The binder covered a largely hydrophobic stretch of helical surface on the protein GrpE from Marinimicrobia bacterium, along with the neighbouring strands and loops. It was an 84-residue minibinder that lay against this surface with two helices. Structures and binding effects alike came from computational predictions of the complex, not from measurements.

Target sequence, possibly one domain of the protein: MSKKNNSKKKKTNTAIVKELKQELESFKNKNISLLAEFDNYKKRTSKQIDNIRKYEGENAFKSILKILDDIERVINTKNNNIDSMINGIELIKTKFVNILKDLGVENFDSLNEKFNPDFHEAIMTKKSKKKSGIVLEEYEKGYTLHDKVLRHSKVIVGE

Starting binder: SNLSPGERERQRAQYFARAADYLDRAKEVLSKFRDEVRAEAFQRANGLPGPGVRSLAQVEKDLKATLREVKDLAEQAADQIRKA

Predicted starting complex, target first:
């Protein structure tokens, strides 16, 4: 590409090179400064996120301990009605699941899904003409933390 | 061995997920007992020997043991927070 209509063509080549070198050095210095600022921002933001997660974990733990105290009260109260005890445990589990959800911890449903090794760990297979490659049973629930797999579900898959 | 804050969060979450498993087992203990009582009542109404029913005291013992596991796992999660 020929760029001969630039006003700088009236200068000596040595003067043009000197000016370009000065501009290059200025851009290098600006780039270094911007990279340092960005790195400091990344470090500060990462630390702030980590502190928030730690604080939320401590609050959730205290809430879980209160739920455990409620469970102990249910057990230590003489109960003659099994359905009432089942309903009490259901309520406590609902509270516990809500606390885990606030921490970003959620289970996922594997039943009747196509087997996917990213989410499922097959522990056994069973013959099934209609559900080959499909999760037939969920032996252990899988969980995600912040939408990333924390624990694979343990499943039985059709073959 | 110095876990990152993200790795510590994962460790805590794993203890909580396992504690949730034990809450599901607690429900299963009670549901199985209810089903045993219902099966016994049905067999007796039809003049048949029932399958047998565990005592309520044994069910309470199994439930308490299961809920102690929940407590222990929650305490392990707390220890991960304190070590940070």
């Amino acid at each position: 590409m020929s760029k001969k209509n630039n006003s700088k063509k009236k200068k000596t080549n040595t003067a043009i090179v000197k000016e370009l070198k000065q501009e290059l050095e200025s851009f290098k210095n600006k780039n270094i400064s911007l990279l340092a600022e960005f790195d400091n921002y990344k470090k500060r933001t990462s630390k702030q996120i980590d502190n928030i997660r730690k604080y939320e974990g401590e609050n959730a733990f205290k809430s879980i301990l209160k739920i455990l105290d409620d469970i102990e009260r249910v057990i230590n109260t003489k109960n003659n009605n099994i359905d009432s005890m089942i309903n009490g445990i259901e309520l406590i589990k609902t509270k516990f699941v809500n606390i885990l959800k606030d921490l970003g911890v959620e289970n996922f449903d594997s039943l009747n899904e196509k087997f996917n090794p990213d989410f499922h760990e097959a522990i056994m297979t069973k013959k099934s003409k209609k559900k080959s490659g499909i999760v037939l049973e969920e032996y252990e629930k899988g969980y995600t933390l912040h939408d990333k797999v924390l624990r694979h579900s343990k499943v039985i898959v059709g073959e | 061995s110095n876990l990152s804050p993200g790795e510590r969060e994962r460790q805590r979450a794993q203890y909580f997920a396992r504690a949730a498993d034990y809450l599901d087992r607690a429900k299963e203990v009670l549901s199985k007992f209810r089903d045993e009582v219902r099966a016994e009542a049905f067999q007796r109404a039809n003049g048949l020997p029932g399958p047998g029913v565990r005592s309520l005291a044994q069910v309470e013992k199994d439930l308490k043991a299961t809920l102690r596991e929940v407590k222990d796992l929650a305490e392990q999660a707390a220890d991960q927070i304190r070590k940070a």

Each candidate was made from the current lead, initially the starting binder, and compared with it. All mutations were in the binder.

The first candidate changed L to I at position 30, in the first helix, where the leucine rested on the target's I82, M85, I86 and I89. Computed binding stayed about level, and the mutation was not kept. Isoleucine held those contacts except I89, which the binder's L63 picked up, so the similar side chain probably left the patch about equally covered.

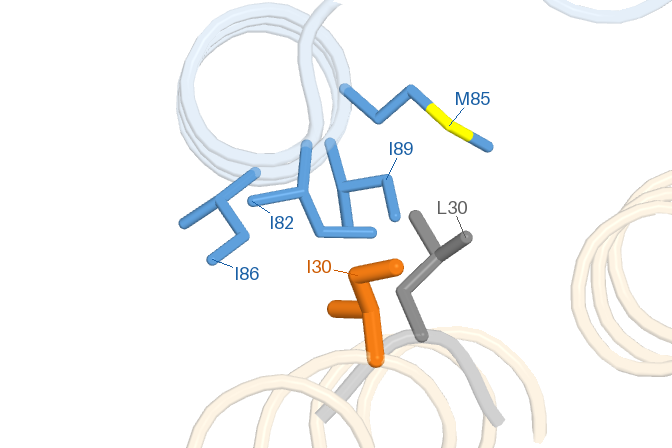
L to I at position 30 near target I82, M85, I86 and I89, with the old side chain gray, the new one orange and target residues blue. Dashes in these pictures mark polar contacts in a single prediction; the discussion ignores those that don't recur across predictions.

The next candidate combined F to L at position 16 with K to L at position 27, both in the first helix. F16 had lain against the target's I64, L100 and L103, and K27 had formed a salt bridge with its E90. Computed binding went up sharply, and this became the current lead. L16 sat on target F96 and L100, while L27 gave up the salt bridge but touched I89 as well as E90. Leucine plausibly suited both hydrophobic sites, though the mutations' shares could not be separated.

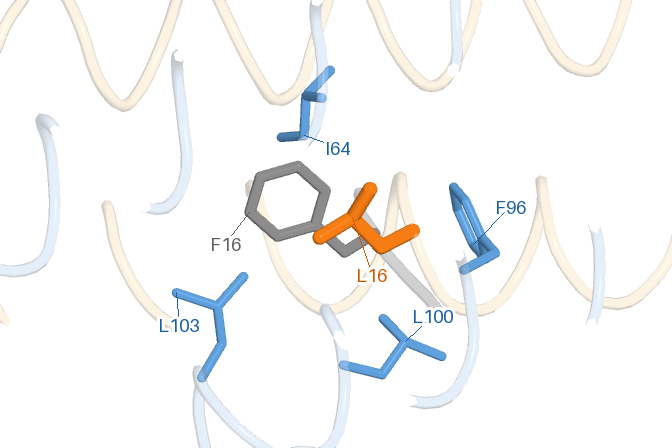
F to L at position 16, with target I64, F96, L100 and L103.

In the second helix, A to L at position 74 replaced an alanine that only grazed the target's I64, L68 and F96. Computed binding went down. Leucine pressed against those residues and target I67, but the binder shifted and its E9 lost hold of L145 and H146. The added bulk may have gained local contact at the expense of the overall fit.

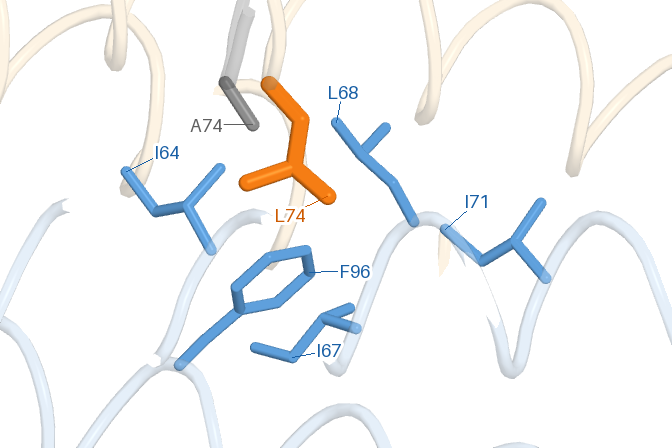
A to L at position 74, with target I64, I67, L68, I71 and F96.

Further along that helix, E to Y at position 75 altered a residue lying against the target's L68. There was little change in computed binding, and the lead stood. Tyrosine only brushed L68, so its ring apparently found little to cover.

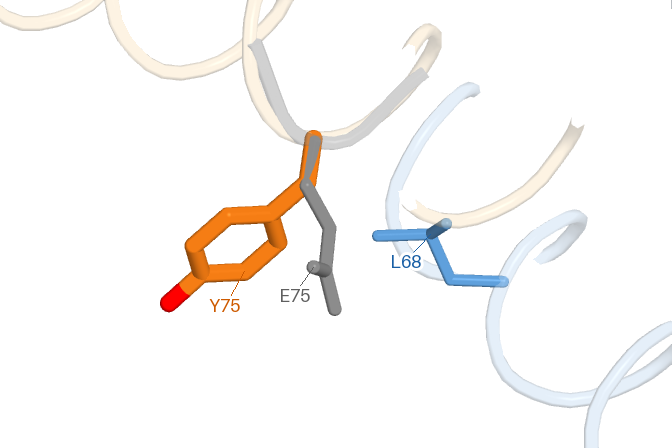
E to Y at position 75, with target L68.

Another candidate paired L to E at position 16 with A to K at position 78. L16 had contacted the target's F96 and L100, and A78, in the second helix, its F61. Computed binding went down steeply, and no reliable placement of the binder was found. Both mutations put a charge where a nonpolar side chain had met hydrophobic surface, so either could have been responsible.

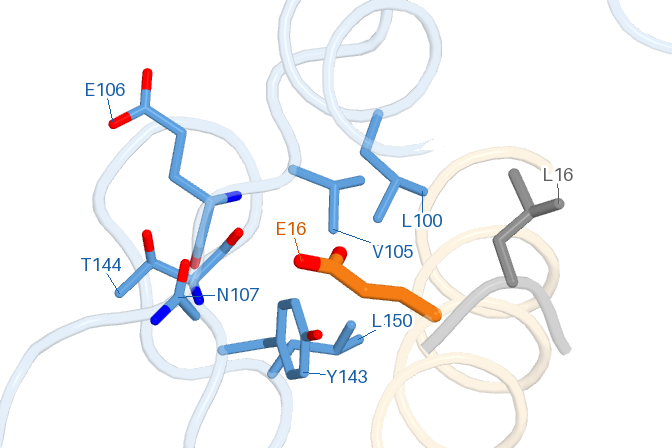
L to E at position 16, laid onto the earlier design's pose, with target residues including L100, V105, Y143 and L150.

A to I at position 20, in the first helix, came with E to R at position 75. The alanine had touched the target's F96, and the glutamate its L68. Computed binding went up, and both mutations were carried forward in the new lead. I20 reached target K93, F96, V97 and L100, whereas R75 hardly met L68. Better filling of the hydrophobic surface by isoleucine was a likely explanation, but neither mutation was tried alone.

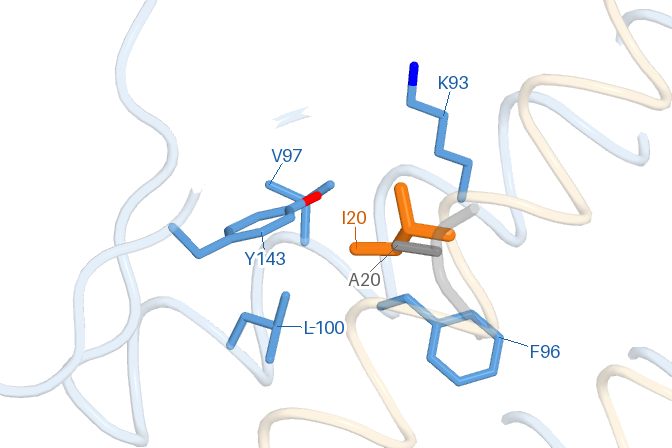
A to I at position 20, with target K93, F96, V97, L100 and Y143.

Q to E at position 14 was combined with K to F at position 64. Q14, in the first helix, had rested on the target's L150. K64, in the second, had touched target I75 and hydrogen-bonded to the backbone of I75 and T77. Computed binding held roughly steady, and neither mutation was kept. E14 still met L150, and F64 lay on target V74 and I75, perhaps making up for the lost hydrogen bonds with nonpolar contact.

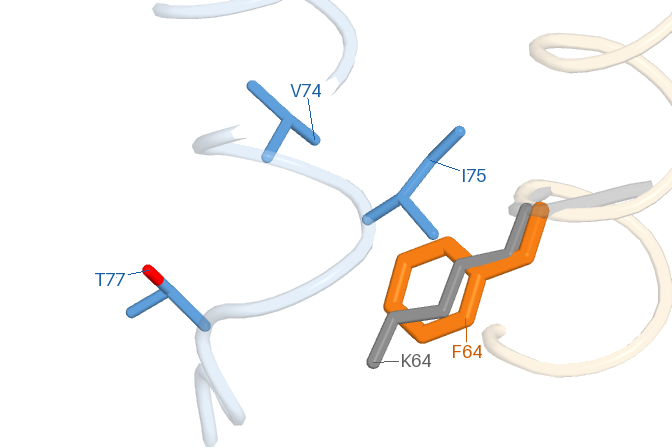
K to F at position 64, with target V74, I75 and T77.

K to E at position 32 reversed the charge of a first-helix residue with no persistent target contact. Computed binding was essentially unchanged. Glutamate also stayed clear of the target, which probably explained why the charge mattered so little.

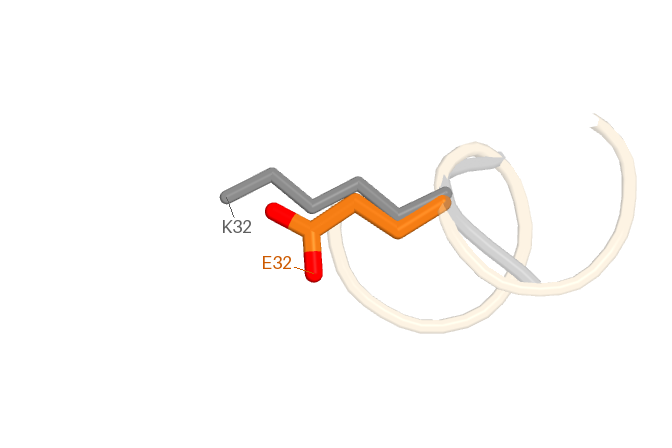
K to E at position 32, with no target residue close enough to draw.

Also in the first helix, R to K at position 12 accompanied D to L at position 21. R12 had skimmed the target's L103, while D21 had formed a salt bridge with R151 despite lying near the like-charged E140. Computed binding went down. Neither new residue kept a steady contact, and the binder's A17, I20 and D24 lost contact with Y143, L100 and K93, respectively. Losing the salt bridge may have loosened this stretch, although the mutation at 12 could have contributed.

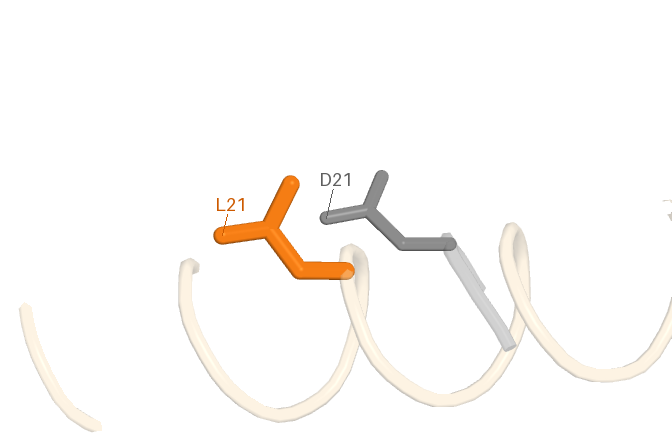
D to L at position 21, with the old binder laid onto the new pose and no target residue close enough to draw.

P to A at position 49 changed a loop residue that had no lasting contact with the target. Computed binding went down here. Alanine made no steady contact either, but the binder moved, and its E9 and R10 left the target's L145. Local contacts did not explain this; the rigid proline may have helped position the helices.

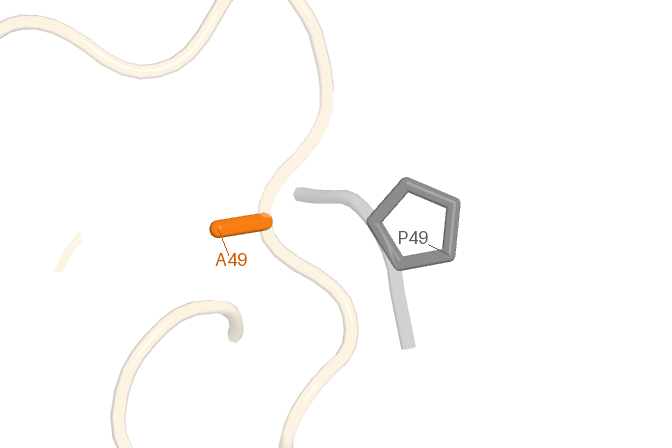
P to A at position 49, with the old binder laid onto the new pose and no target residue close enough to draw.

The next candidate carried A to W at position 19 and R to Y at position 38, both in the first helix. A19 had sat against the target's F96, and R38 had formed a salt bridge with D83. Computed binding went down by a wide margin. W19 touched target I64 and F96, Y38 made no steady contact, and the binder's L23 and L56 lost contacts. Tryptophan may have been too bulky for its site, but its effect was not isolated.

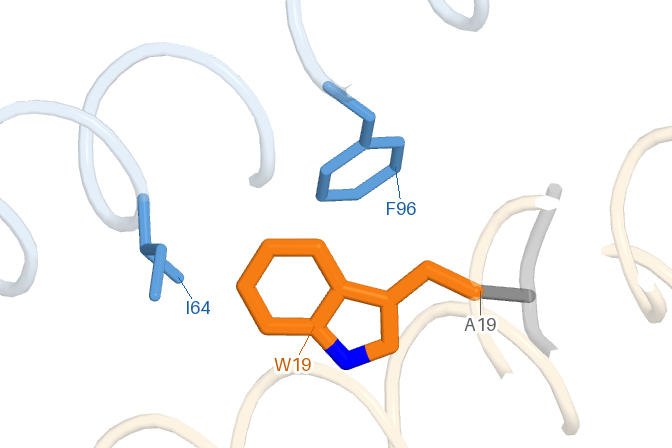
A to W at position 19, with target I64 and F96.

Near the start of the first helix, R to K at position 10 replaced an arginine lying on the target's L145 and L150. Computed binding hardly moved, and the lead was retained. Lysine kept only L150, suggesting that this residue's contact with L145 was dispensable.

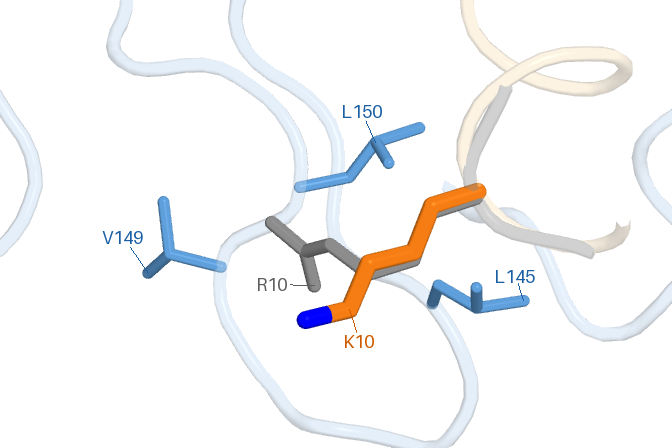
R to K at position 10, with target L145, V149 and L150.

L to R at position 16 was paired with F to H at position 33, also in the first helix. L16 had covered the target's F96 and L100, and F33 its I82. Computed binding went far down, and the prediction could not place the binder with confidence. As with glutamate, a charge at 16 probably suited its hydrophobic surroundings poorly, though the more polar histidine might also have hurt.

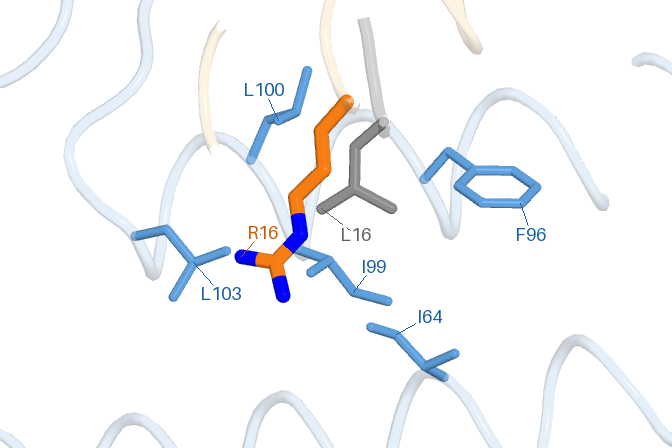
L to R at position 16, laid onto the earlier design's pose, with target I64, F96, I99, L100 and L103.

K to E at position 64 replaced the lysine that touched the target's I75 and hydrogen-bonded to the backbone there and at T77. Computed binding remained about the same, and the mutation was dropped. Glutamate kept the I75 contact without the hydrogen bonds. Together with the phenylalanine result, this suggested that those bonds added little.

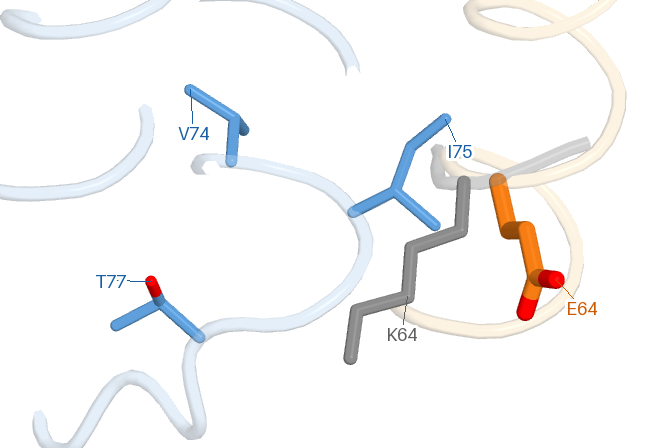
K to E at position 64, with target V74, I75 and T77.

In the first helix, A to V at position 17 came with R to K at position 38. A17 had touched the target's Y143, and R38 had paired with D83. The candidate left computed binding about where it was, and the lead stood. V17 added contact with target L100, while K38 lost the salt bridge. The effects may have been small or may have cancelled.

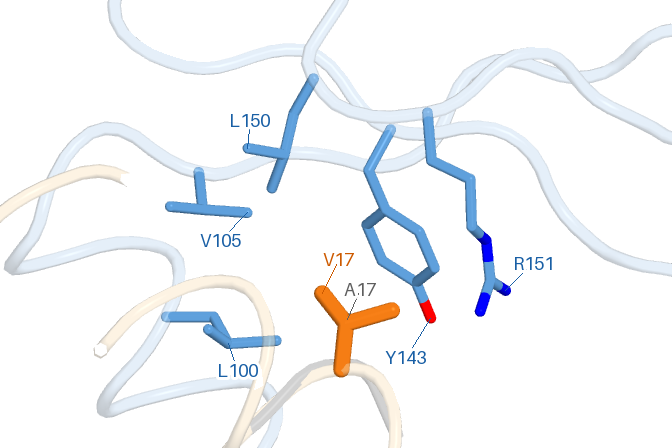
A to V at position 17, with target L100, V105, Y143, L150 and R151.

R to M at position 34, in the first helix, was combined with L to Y at position 67, in the second. R34 had contacted the target's I82 and I86 and formed a salt bridge with D83; L67 had rested on its V74, I75 and I89. Computed binding went down. M34 touched I86 and I89 without the salt bridge. Y67 spread onto target I71, M85 and I92 and hydrogen-bonded to the backbone of M85 and I89. However, the binder shifted and again lost its E9 contacts, which may have outweighed the local gains.

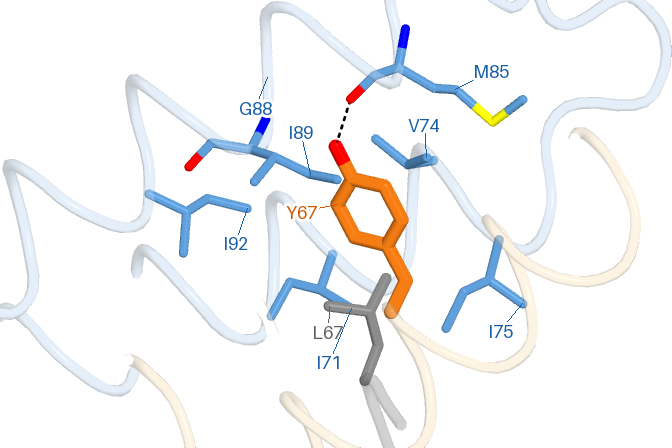
L to Y at position 67, with target residues including I71, V74, I75, M85, I89 and I92.

I to R at position 20 was tried with A to V at position 77. I20 had nestled against the target's K93, F96, V97 and L100, while A77, in the second helix, scarcely reached its I64. Computed binding went down heavily, with no dependable arrangement of the complex. Arginine among hydrophobic residues and beside a lysine was a plausible cause, though valine's part was unknown.

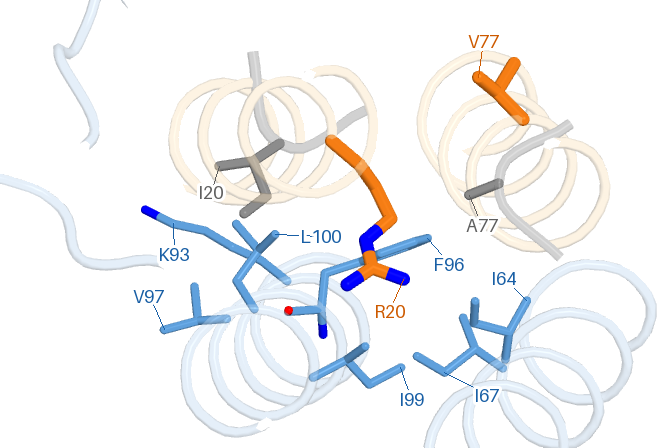
I to R at position 20 and A to V at position 77, laid onto the earlier design's pose, with target residues including I64, K93, F96, V97 and L100.

L to K at position 63 changed a second-helix leucine that lay on the target's M85 and I89. Computed binding went up, making this the current lead. K63 touched target N80 and I82 and hydrogen-bonded to the backbone of N80. The binder shifted, bringing its L67 onto N80 and I82 and its L23 onto I71. Lysine's long chain and charged tip probably suited this boundary between helix and loop, though the repositioning may have mattered as much.

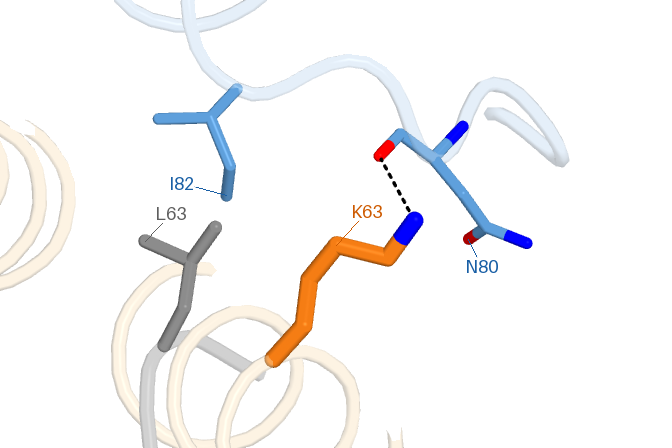
L to K at position 63, with the old binder laid onto the new pose, beside target N80 and I82.

That candidate was the best overall, with a confidently predicted interface and computed binding far above that of the starting binder. It carried F to L at position 16, A to I at position 20, K to L at position 27, L to K at position 63 and E to R at position 75.

Final binder: SNLSPGERERQRAQYLARAIDYLDRALEVLSKFRDEVRAEAFQRANGLPGPGVRSLAQVEKDKKATLREVKDLARQAADQIRKA

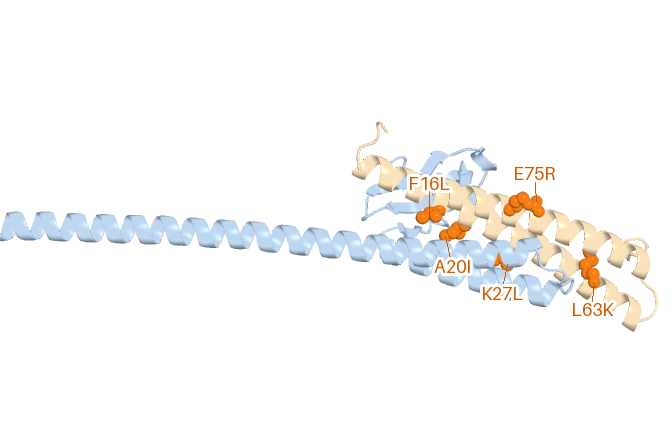
The whole final complex, with the target pale blue, the binder pale orange and side chains that differ from the start as orange spheres.

For this target, the predictions favored medium-sized aliphatic side chains along the binder's first helix: L16 and I20 over the target's F96 and L100, and L27 and leucine or isoleucine at 30 over the patch around I86. Around that core, the favored design kept polar partners, with binder E9 at H146, D21 at R151, D24 at K93 and K141, and K63 at the backbone of N80. Binder positions 10, 32 and 64 tolerated the substitutions tried.

The predictions disfavored candidates with a charge at binder position 16 or 20, or tryptophan at 19, although each carried a second mutation. They also favored keeping the loop proline at 49 and avoiding extra bulk at 74 and possibly 67, where added contacts came with a shift that pulled the first helix away from the target's L145 and H146.